User: My target is a bacterial PTS EIIA type-2 domain-containing protein: MLLSSVLSPTSILLPIKSEERDSVIRELLEVMQFDSEEISREKIYSAILEREAVSSTGIGEGVAIPHAKCDIQEEMVIAFGITEKPVDFHAMDGKPVRIVFLLLSRKNAAGPHIRMLANIARLMRNDRFAKKILLCKTRGEVLHLITEEESEETK

My starting binder is a nanobody: QVQLQESGGGLVQAGGSLRLSCAASGRGAHLAVMGWFRQAPGKEREFVTAINWSGSSTNYADSVKGRFTISRDNAKNTAYLQMNSLKPEDTAVYYCAGSLFDYPLTEENVQYWGQGTQVTVSS

Predicted complex (target, then binder):
Amino acid sequence: MLLSSVLSPTSILLPIKSEERDSVIRELLEVMQFDSEEISREKIYSAILEREAVSSTGIGEGVAIPHAKCDIQEEMVIAFGITEKPVDFHAMDGKPVRIVFLLLSRKNAAGPHIRMLANIARLMRNDRFAKKILLCKTRGEVLHLITEEESEETK
Amino acid sequence: QVQLQESGGGLVQAGGSLRLSCAASGRGAHLAVMGWFRQAPGKEREFVTAINWSGSSTNYADSVKGRFTISRDNAKNTAYLQMNSLKPEDTAVYYCAGSLFDYPLTEENVQYWGQGTQVTVSS
């Protein structure tokens, strides 16, 4: 499953205006589109923070991937953003974060959840690609770069 | 890109000991979990052990509990596997594995693999 096939333009924030980790997560959650008849966005927010408290999802080199499995109808929903200012996610390399993906998955989608986390991490560890993403000014540029990078990898 | 390099493999008599090292290098070599898998000839690769960043969580396959000890030195981005009381059944290629996420280590959540080092235990 490709990141470009799951990420919707309406769930891309340029910029994320929040300056603190928990507020960044909330700001991203507010733009995500999903059907949830049995769970409130506040419960989802709490689940994401509980996961973050176990261990930071700041994977290093300015990237964080806050995530949770929750009672949503979709198999997976993703939001993406670039923060206006560097944000402390307590990343293991001690570096602040500017690139943030928020990933939500249905509870019975553990395999796809892990694979998407790995895919995002792999894409972002390409230093050249990560630098290009930081220069994007529009949602279309973000999606184009992600689509092109994933297309290059499948060749 | 993170690279994992194993060292310390070799030939040892049953009952002996070996210590494997895995050095993580490159941009982003701060791995949340490091561990080891092994593959014996004609068998599937299997989990051996893993350790998280702080060392607060360690896991061992039942077949190695009490004989193998994993540790890590975060200043050197290196994990160590002390293998004691080795048996011929421990003969395998040992692969270092690394993950960016603090989850139980499975093949699904490994982002980085080493090239492997041969461990041979003679009877």
């Amino acid at each position: 499953m490709l990141l470009s096939s799951v990420l919707s333009p309406t769930s891309i924030l340029l910029p994320i205006k929040s300056e603190e980790r928990d507020s960044v997560i909330r700001e991203l959650l507010e733009v995500m589109q999903f059907d949830s008849e049995e769970i409130s966005r506040e419960k989802i927010y709490s689940a994401i923070l509980e996961r973050e408290a176990v261990s930071s999802t700041g994977i290093g080199e300015g990237v964080a991937i806050p995530h949770a499995k929750c009672d949503i109808q979709e198999e997976m929903v993703i939001a993406f953003g670039i923060t206006e200012k560097p944000v402390d996610f307590h990343a293991m390399d001690g570096k602040p974060v500017r690139i943030v993906f928020l990933l939500l998955s249905r509870k019975n989608a553990a395999g796809p959840h892990i694979r998407m986390l790995a895919n995002i991490a792999r894409l972002m560890r390409n230093d050249r690609f990560a630098k290009k993403i930081l220069l994007c000014k529009t949602r279309g540029e973000v999606l184009h770069l992600i689509t092109e990078e994933e297309s290059e990898e499948t060749k | 890109q993170v690279q994992l390099q194993e060292s310390g493999g070799g030939l040892v008599q049953a009952g002996g000991s070996l210590r494997l090292s895995c050095a993580a290098s490159g941009r982003g070599a701060h791995l949340a979990v490091m561990g080891w898998f092994r593959q014996a000839p004609g068998k599937e690769r299997e989990f051996v052990t893993a350790i998280n960043w702080s060392g607060s969580s360690t896991n061992y396959a039942d077949s190695v509990k009490g004989r193998f000890t994993i540790s890590r030195d975060n200043a050197k981005n290196t994990a160590y596997l002390q293998m004691n009381s080795l048996k011929p059944e421990d003969t395998a290629v040992y692969y270092c594995a690394g993950s960016l996420f603090d989850y139980p280590l499975t093949e699904e959540n490994v982002q980085y693999w080493g090239q492997g080092t041969q461990v041979t235990v003679s009877s």

What does the site look like?

Reply: The structures and outcomes here are all model predictions, untested by experiment. Numbering runs sequentially along each chain, not by an antibody scheme.

The target offers a nonpolar patch of I59, I65, I114, L117 and A121, bordered by R51, H67, R115 and R125. The binder's CDR3 covers it with L100, F101 and Y103. In CDR1, R27 forms salt bridges with target E61 and D127, while CDR1 and CDR2 both meet target M92. Each step mutates the best binder so far, the template.

User: E108 in CDR3 lies against target R115 and forms a salt bridge with it. Would E108→D bind better or worse than the template?

Reply: Neither; predicted binding is about the same, so the template stays. The shorter aspartate keeps both the packing and the salt bridge, suggesting that the exact reach matters little.

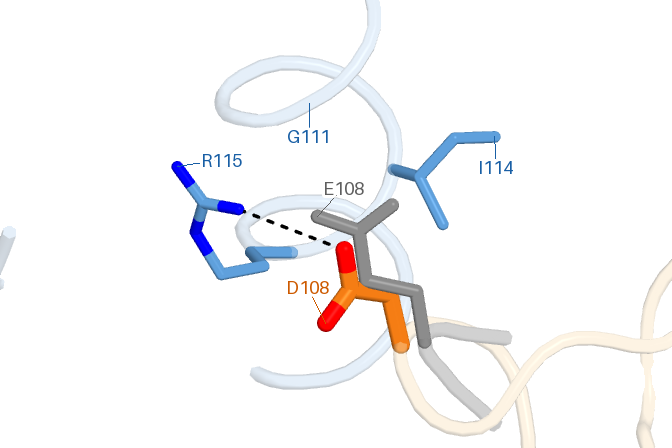
Binder E108→D near target I114 and R115, with the old side chain gray, the new one orange and target residues blue. The close-ups each come from a single predicted structure, whose polar contacts are dashed; the text goes by what most predictions agree on, which may be fewer bonds.

User: E108→T removes that charge, and Y112→Q replaces a CDR3 tyrosine that grazes target R125. Is my colleague right that the pair binds more poorly?

Reply: No, computed binding is comparable, and the template is unchanged. T108 only brushes target I114 and R115, while Q112 hydrogen-bonds to R125. The salt bridge may be dispensable, or the new bond may offset its loss.

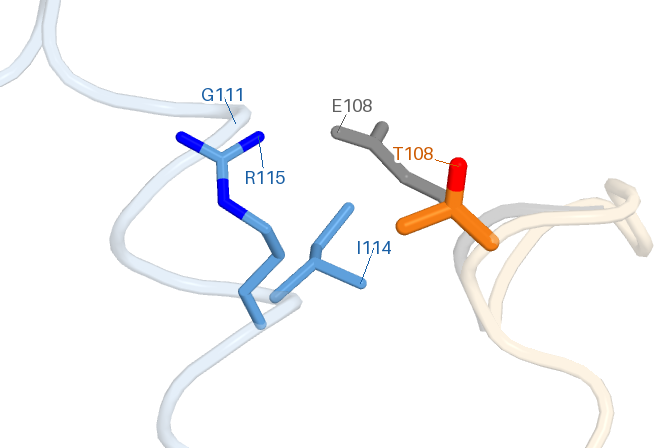
Binder E108→T near target I114 and R115.

User: I'm considering H30→Y, S56→G and D102→H. H30 in CDR1 rests on target M92 and D93, S56 in CDR2 has no lasting contact, and D102 in CDR3 skims target R51 and S55. Worth it?

Reply: Probably not; binding is predicted to fall, so the template stays. The variant cannot be placed reliably on the target, leaving no contacts to show which mutation is responsible.

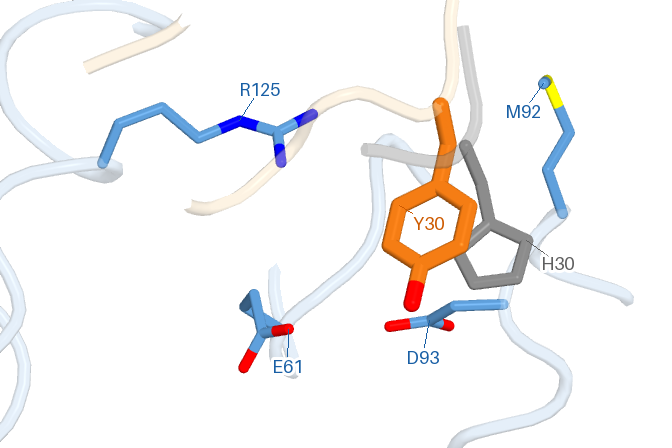
Binder H30→Y near target E61, M92, D93 and R125.

User: Back to Y112, at the edge of target R125. Rank Y112→I against the template: which binds more strongly?

Reply: Neither; they look equivalent in the predictions, and tyrosine stays. Isoleucine touches target R125 just as lightly, so the aromatic ring seems to contribute little here.

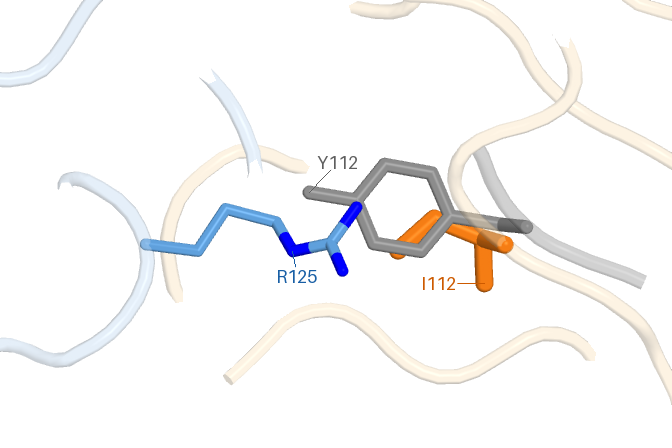
Binder Y112→I beside target R125.

User: D102 makes only glancing contact with target R51 and S55. Is binding preserved, improved or reduced after D102→F alone?

Reply: Greatly reduced, by prediction, so aspartate stays. No dependable bound arrangement emerges, which leaves the cause uncertain. Both variants replacing D102 fare badly, so a small acidic residue may suit the vicinity of target R51 or support the shape of CDR3.

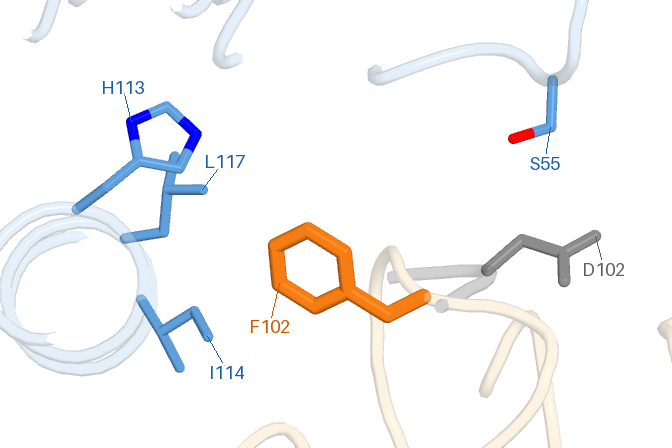
Binder D102→F near target S55, H113, I114 and L117.

User: W53 in CDR2 leans on target M92, and N109 in CDR3 hardly reaches target I114. Do W53→Y and N109→L make the binder stick better?

Reply: Yes, modelled binding improves, and both enter the template. Y53 still meets target M92, and L109 now packs against target I114. Leucine plausibly suits that nonpolar neighbor better than asparagine does, though this step cannot divide the credit.

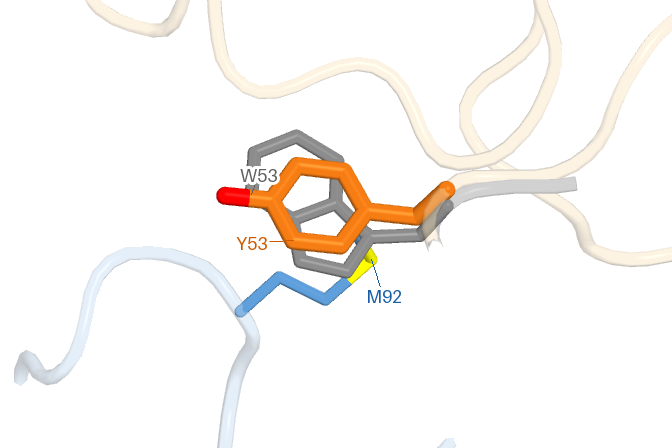
Binder W53→Y beside target M92.

User: In CDR1, G28 makes a backbone hydrogen bond to target R125, and H30 now rests on target D93. Would G28→L and H30→F, with the reversal Y53→W at target M92, bind better or worse?

Reply: Far worse than the template, the predictions say, so none is kept. L28 lies against target G60, E61 and R125 without the backbone bond, F30 covers target M92 and D93, and W53 stays on M92. Binder L100 loses target R125. Disturbing that arginine or putting a nonpolar ring beside an aspartate could be costly, but neither effect is isolated.

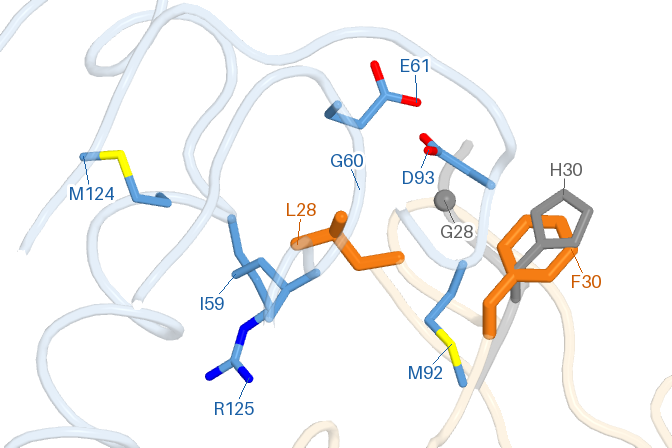
Binder G28→L and H30→F near target G60, E61, M92, D93 and R125.

User: Take L31→V, L100→Y and L109→I. L31 in CDR1 grazes target M92, L100 contacts target I59 and R125, and L109 contacts target I114. My colleague expects poorer binding. Do you agree?

Reply: Yes, the prediction sides with your colleague, and the leucines stay. V31 has no stable contact, Y100 keeps its partners and hydrogen-bonds to target R125, and I109 still meets target I114. Binder G28 loses its backbone bond and E108 its packing on target R115, which may outweigh the new bond.

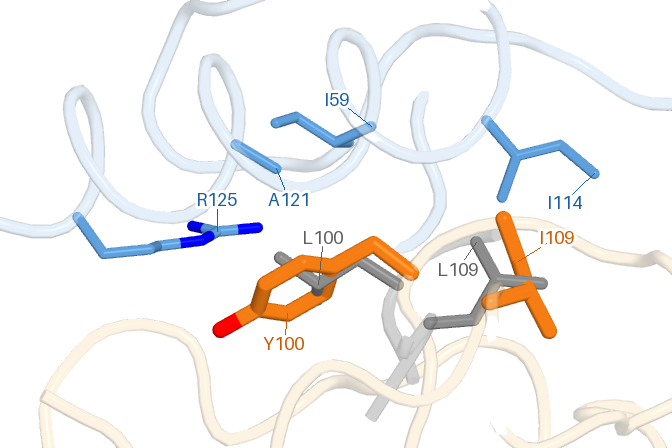
Binder L100→Y and L109→I near target I59, I114, A121 and R125.

User: What about G28→F alone, at the glycine whose backbone bonds to target R125? Is that worthwhile?

Reply: Probably not on this template; binding is expected to drop, so glycine stays. The ring spreads over target I59, G60, E61, M124 and R125, but the backbone bond disappears. Binder L100 also loses target R125, and Y103 trades its hydrogen bond to target R51 for one to H113. The added packing apparently fails to repay these shifts.

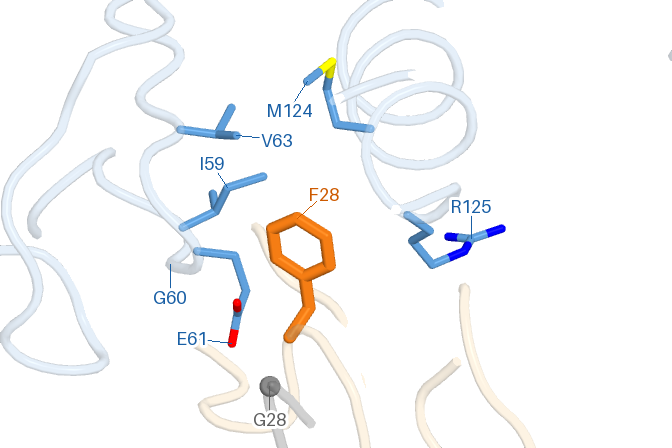
Binder G28→F near target I59, G60, E61, M124 and R125.

User: Q111 in CDR3 just brushes target A118. Which binds more strongly, Q111→L or the template?

Reply: The variant appears stronger in the predictions and becomes the template. L111 settles against target A121 and R122, binder E108 gains a backbone hydrogen bond to that arginine, and binder A32 meets target M92. Leucine probably suits this helix because alanine's methyl group and arginine's hydrocarbon stem offer a nonpolar surface.

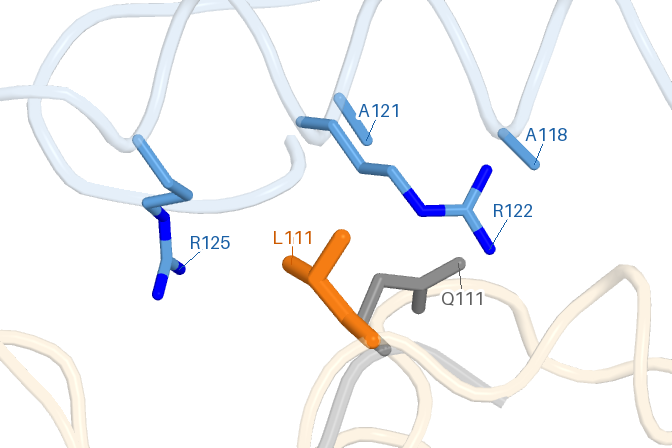
Binder Q111→L near target A118, A121, R122 and R125.

User: With L111 in place, G28 still bonds to target R125. Does G28→F now preserve, improve or reduce binding?

Reply: Predicted binding is preserved, so the template stays. The ring covers the same target residues as before, and binder R27 bonds to the backbone of target M124 and R125. Glycine's bond and L100's contact with target R125 are again lost. Gains and losses seem to balance here.

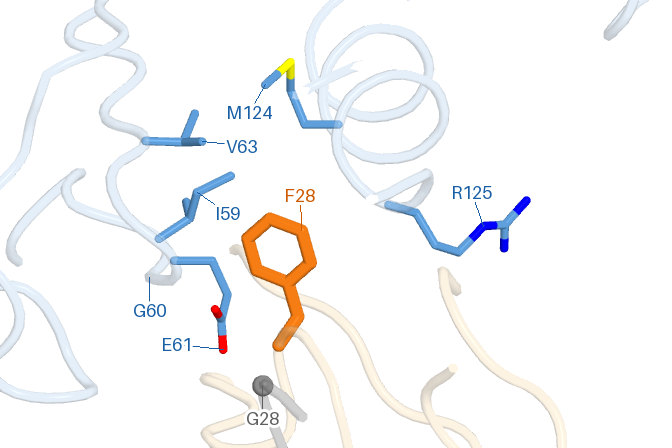
Binder G28→F beside target I59, E61, V63, M124 and R125.

User: Y103 in CDR3 hydrogen-bonds to target R51 and H67 and lies against H67 and I114. Does Y103→D, with G28→N at the glycine bonded to target R125, tighten binding?

Reply: No, computed binding is much worse, and neither is kept. D103 forms a salt bridge with target R51 and still bonds to H67, but the ring's packing is gone. N28 loses the backbone bond and only skims target I59, G60, E61 and D93. A new charge pair apparently cannot cover the combined losses.

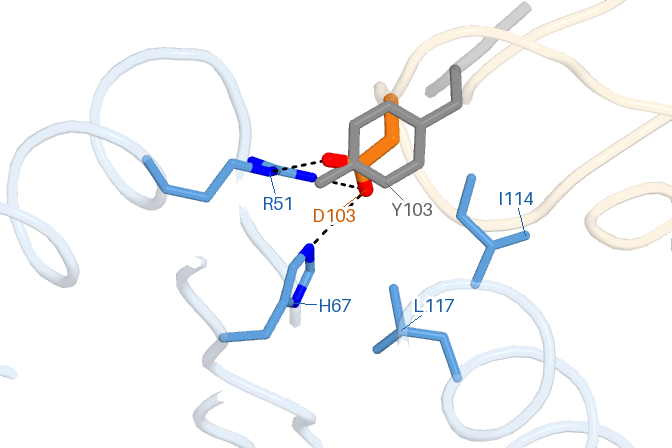
Binder Y103→D near target R51, H67, I114 and L117.

User: F101 sits on target I59, I65, L117 and A121, L100 on target I59 and R125, and L109 on target I114. Would L100→I, F101→L and L109→M bind better or worse?

Reply: Far worse in the predictions, so the template holds. I100 adds target A121 and M109 keeps target I114, but L101 reaches only target L117, A118 and A121. Binder E108 loses its salt bridge, and L111 leaves target A121. Leucine may be too small to fill the ring's place by target I59 and I65, although the other mutations could contribute.

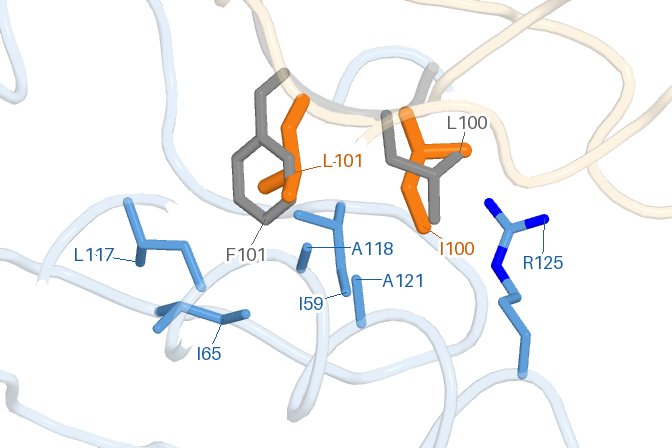
Binder F101→L and L100→I near target I59, I65, L117, A121 and R125.

User: Suppose G28→F, E108→T and Y112→Q come together. G28 and Y112 now both hydrogen-bond to target R125, while E108 pairs with target R115 and bonds through its backbone to R122. Is binding poorer, as my colleague thinks?

Reply: No, it is predicted to be stronger, and this becomes the template. F28 covers target I59, G60, E61, M124 and R125, now with a backbone hydrogen bond to E61. T108 gives up the salt bridge but keeps the packing and backbone bond. Q112 bonds to target R125, which framework Q1 also touches. Neither G28→F nor the other pair helps separately on earlier templates, so the benefit probably depends on the combination.

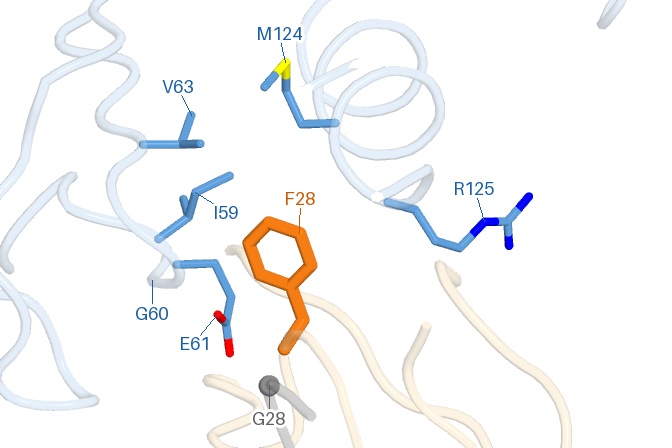
Binder G28→F among target I59, G60, E61, V63, M124 and R125.

User: Given that F28 lies between the target's I59 loop and M124 and R125, is F28→M worth making?

Reply: Probably not; a loss of binding is predicted, so F28 stays. Methionine contacts target I59, E61, V63, M124 and R125, but loses G60 and the backbone bond to E61. Binder Q1 also leaves target R125. A flat, rigid ring may seat this loop better than a flexible chain.

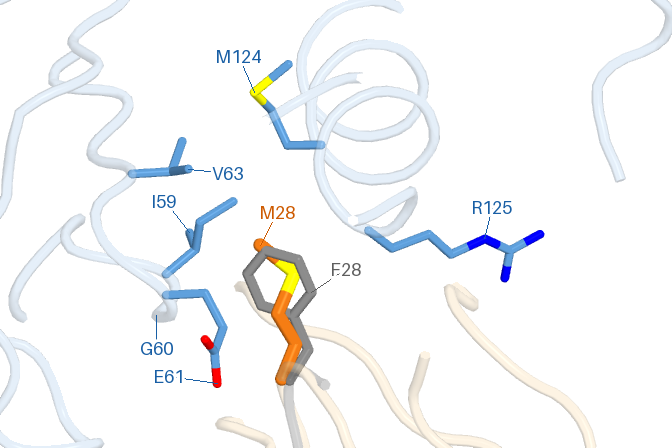
Binder F28→M near target I59, G60, E61, V63, M124 and R125.

User: A32 in CDR1 now only grazes target M92, and L109 rests on target I114. How does A32→V with L109→V rank against the template?

Reply: The template is predicted to bind more strongly and is retained. V32 still hardly meets target M92, and V109 only brushes target I114, A118 and R122. Binder Y103 loses its hydrogen bonds to target R51 and H67 and its packing on H67. The shorter residue at 109 may let CDR3 shift, though V32 could share the blame.

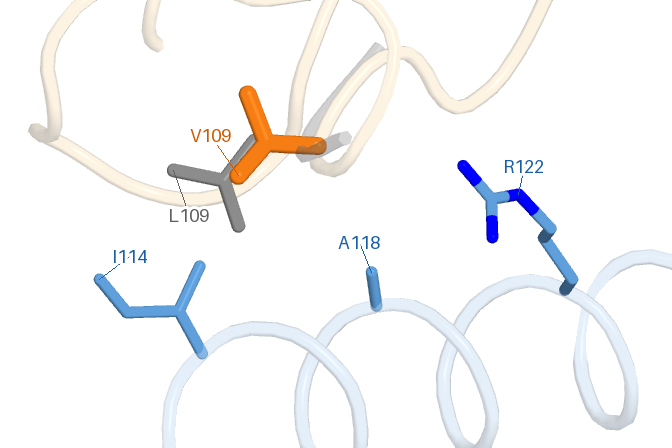
Binder L109→V near target I114, A118 and R122.

User: L100 touches target I59, Y103 engages target R51, H67 and I114, and Q112 bonds to target R125. Do L100→R, Y103→K and Q112→N improve the grip?

Reply: No, modelled binding falls sharply, and none is kept. R100 stays on target I59 and K103 on target H67 and I114, but tyrosine's hydrogen bonds vanish and lysine's charge sits close to target R51. The shorter N112 scarcely reaches target R125, and binder F28 loses its backbone bond. Repulsion and lost hydrogen bonds probably both contribute.

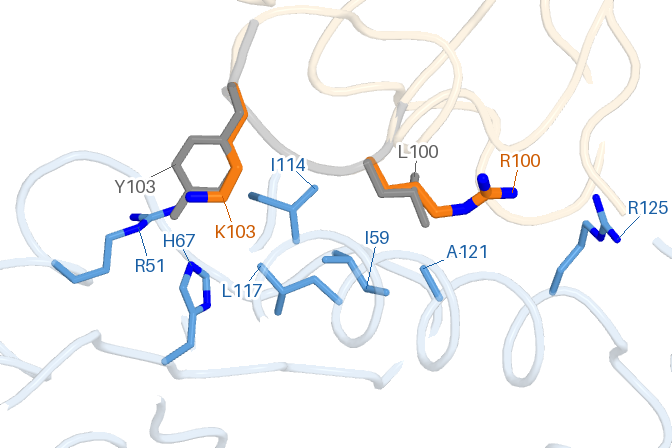
Binder Y103→K and L100→R near target R51, I59, H67, I114 and R125.

User: Which design comes out best overall?

Reply: The one carrying G28→F, W53→Y, E108→T, N109→L, Q111→L and Y112→Q. It is predicted to bind far better than the start, with a confidently modelled interface.

Its sequence is: QVQLQESGGGLVQAGGSLRLSCAASGRFAHLAVMGWFRQAPGKEREFVTAINYSGSSTNYADSVKGRFTISRDNAKNTAYLQMNSLKPEDTAVYYCAGSLFDYPLTETLVLQWGQGTQVTVSS

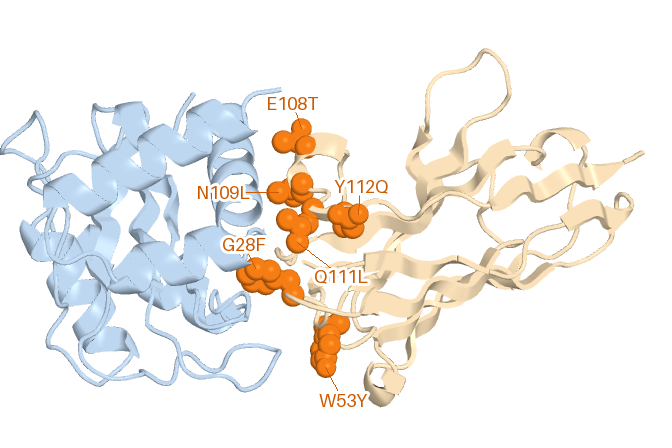
The whole final complex, with the target pale blue, the binder pale orange and side chains that differ from the start as orange spheres.

User: What does this target want from a binder?

Reply: The predictions favor a largely nonpolar CDR3 face: L100 on target I59, aromatic F101 across target I59, I65, L117 and A121, and Y103 combining ring packing with hydrogen bonds to target R51 and H67. Leucines at 109 and 111 extend that face over target I114, A121 and R122, with the clearest evidence for L111.

In CDR1 they favor R27 paired with target E61 and D127, and phenylalanine at 28 when accompanied by T108 and Q112. Binder H30 and Y53 cover target M92. Positions 108 and 112 are fairly tolerant, and the salt bridge to target R115 appears optional.

They argue against a ring in place of binder D102, despite its slight contact, and against methionine for F28. Less certainly, because these mutations come in groups, they disfavor replacing H30, removing the rings at 101 and 103, shortening L109, or adding positive charge beside the target's arginines.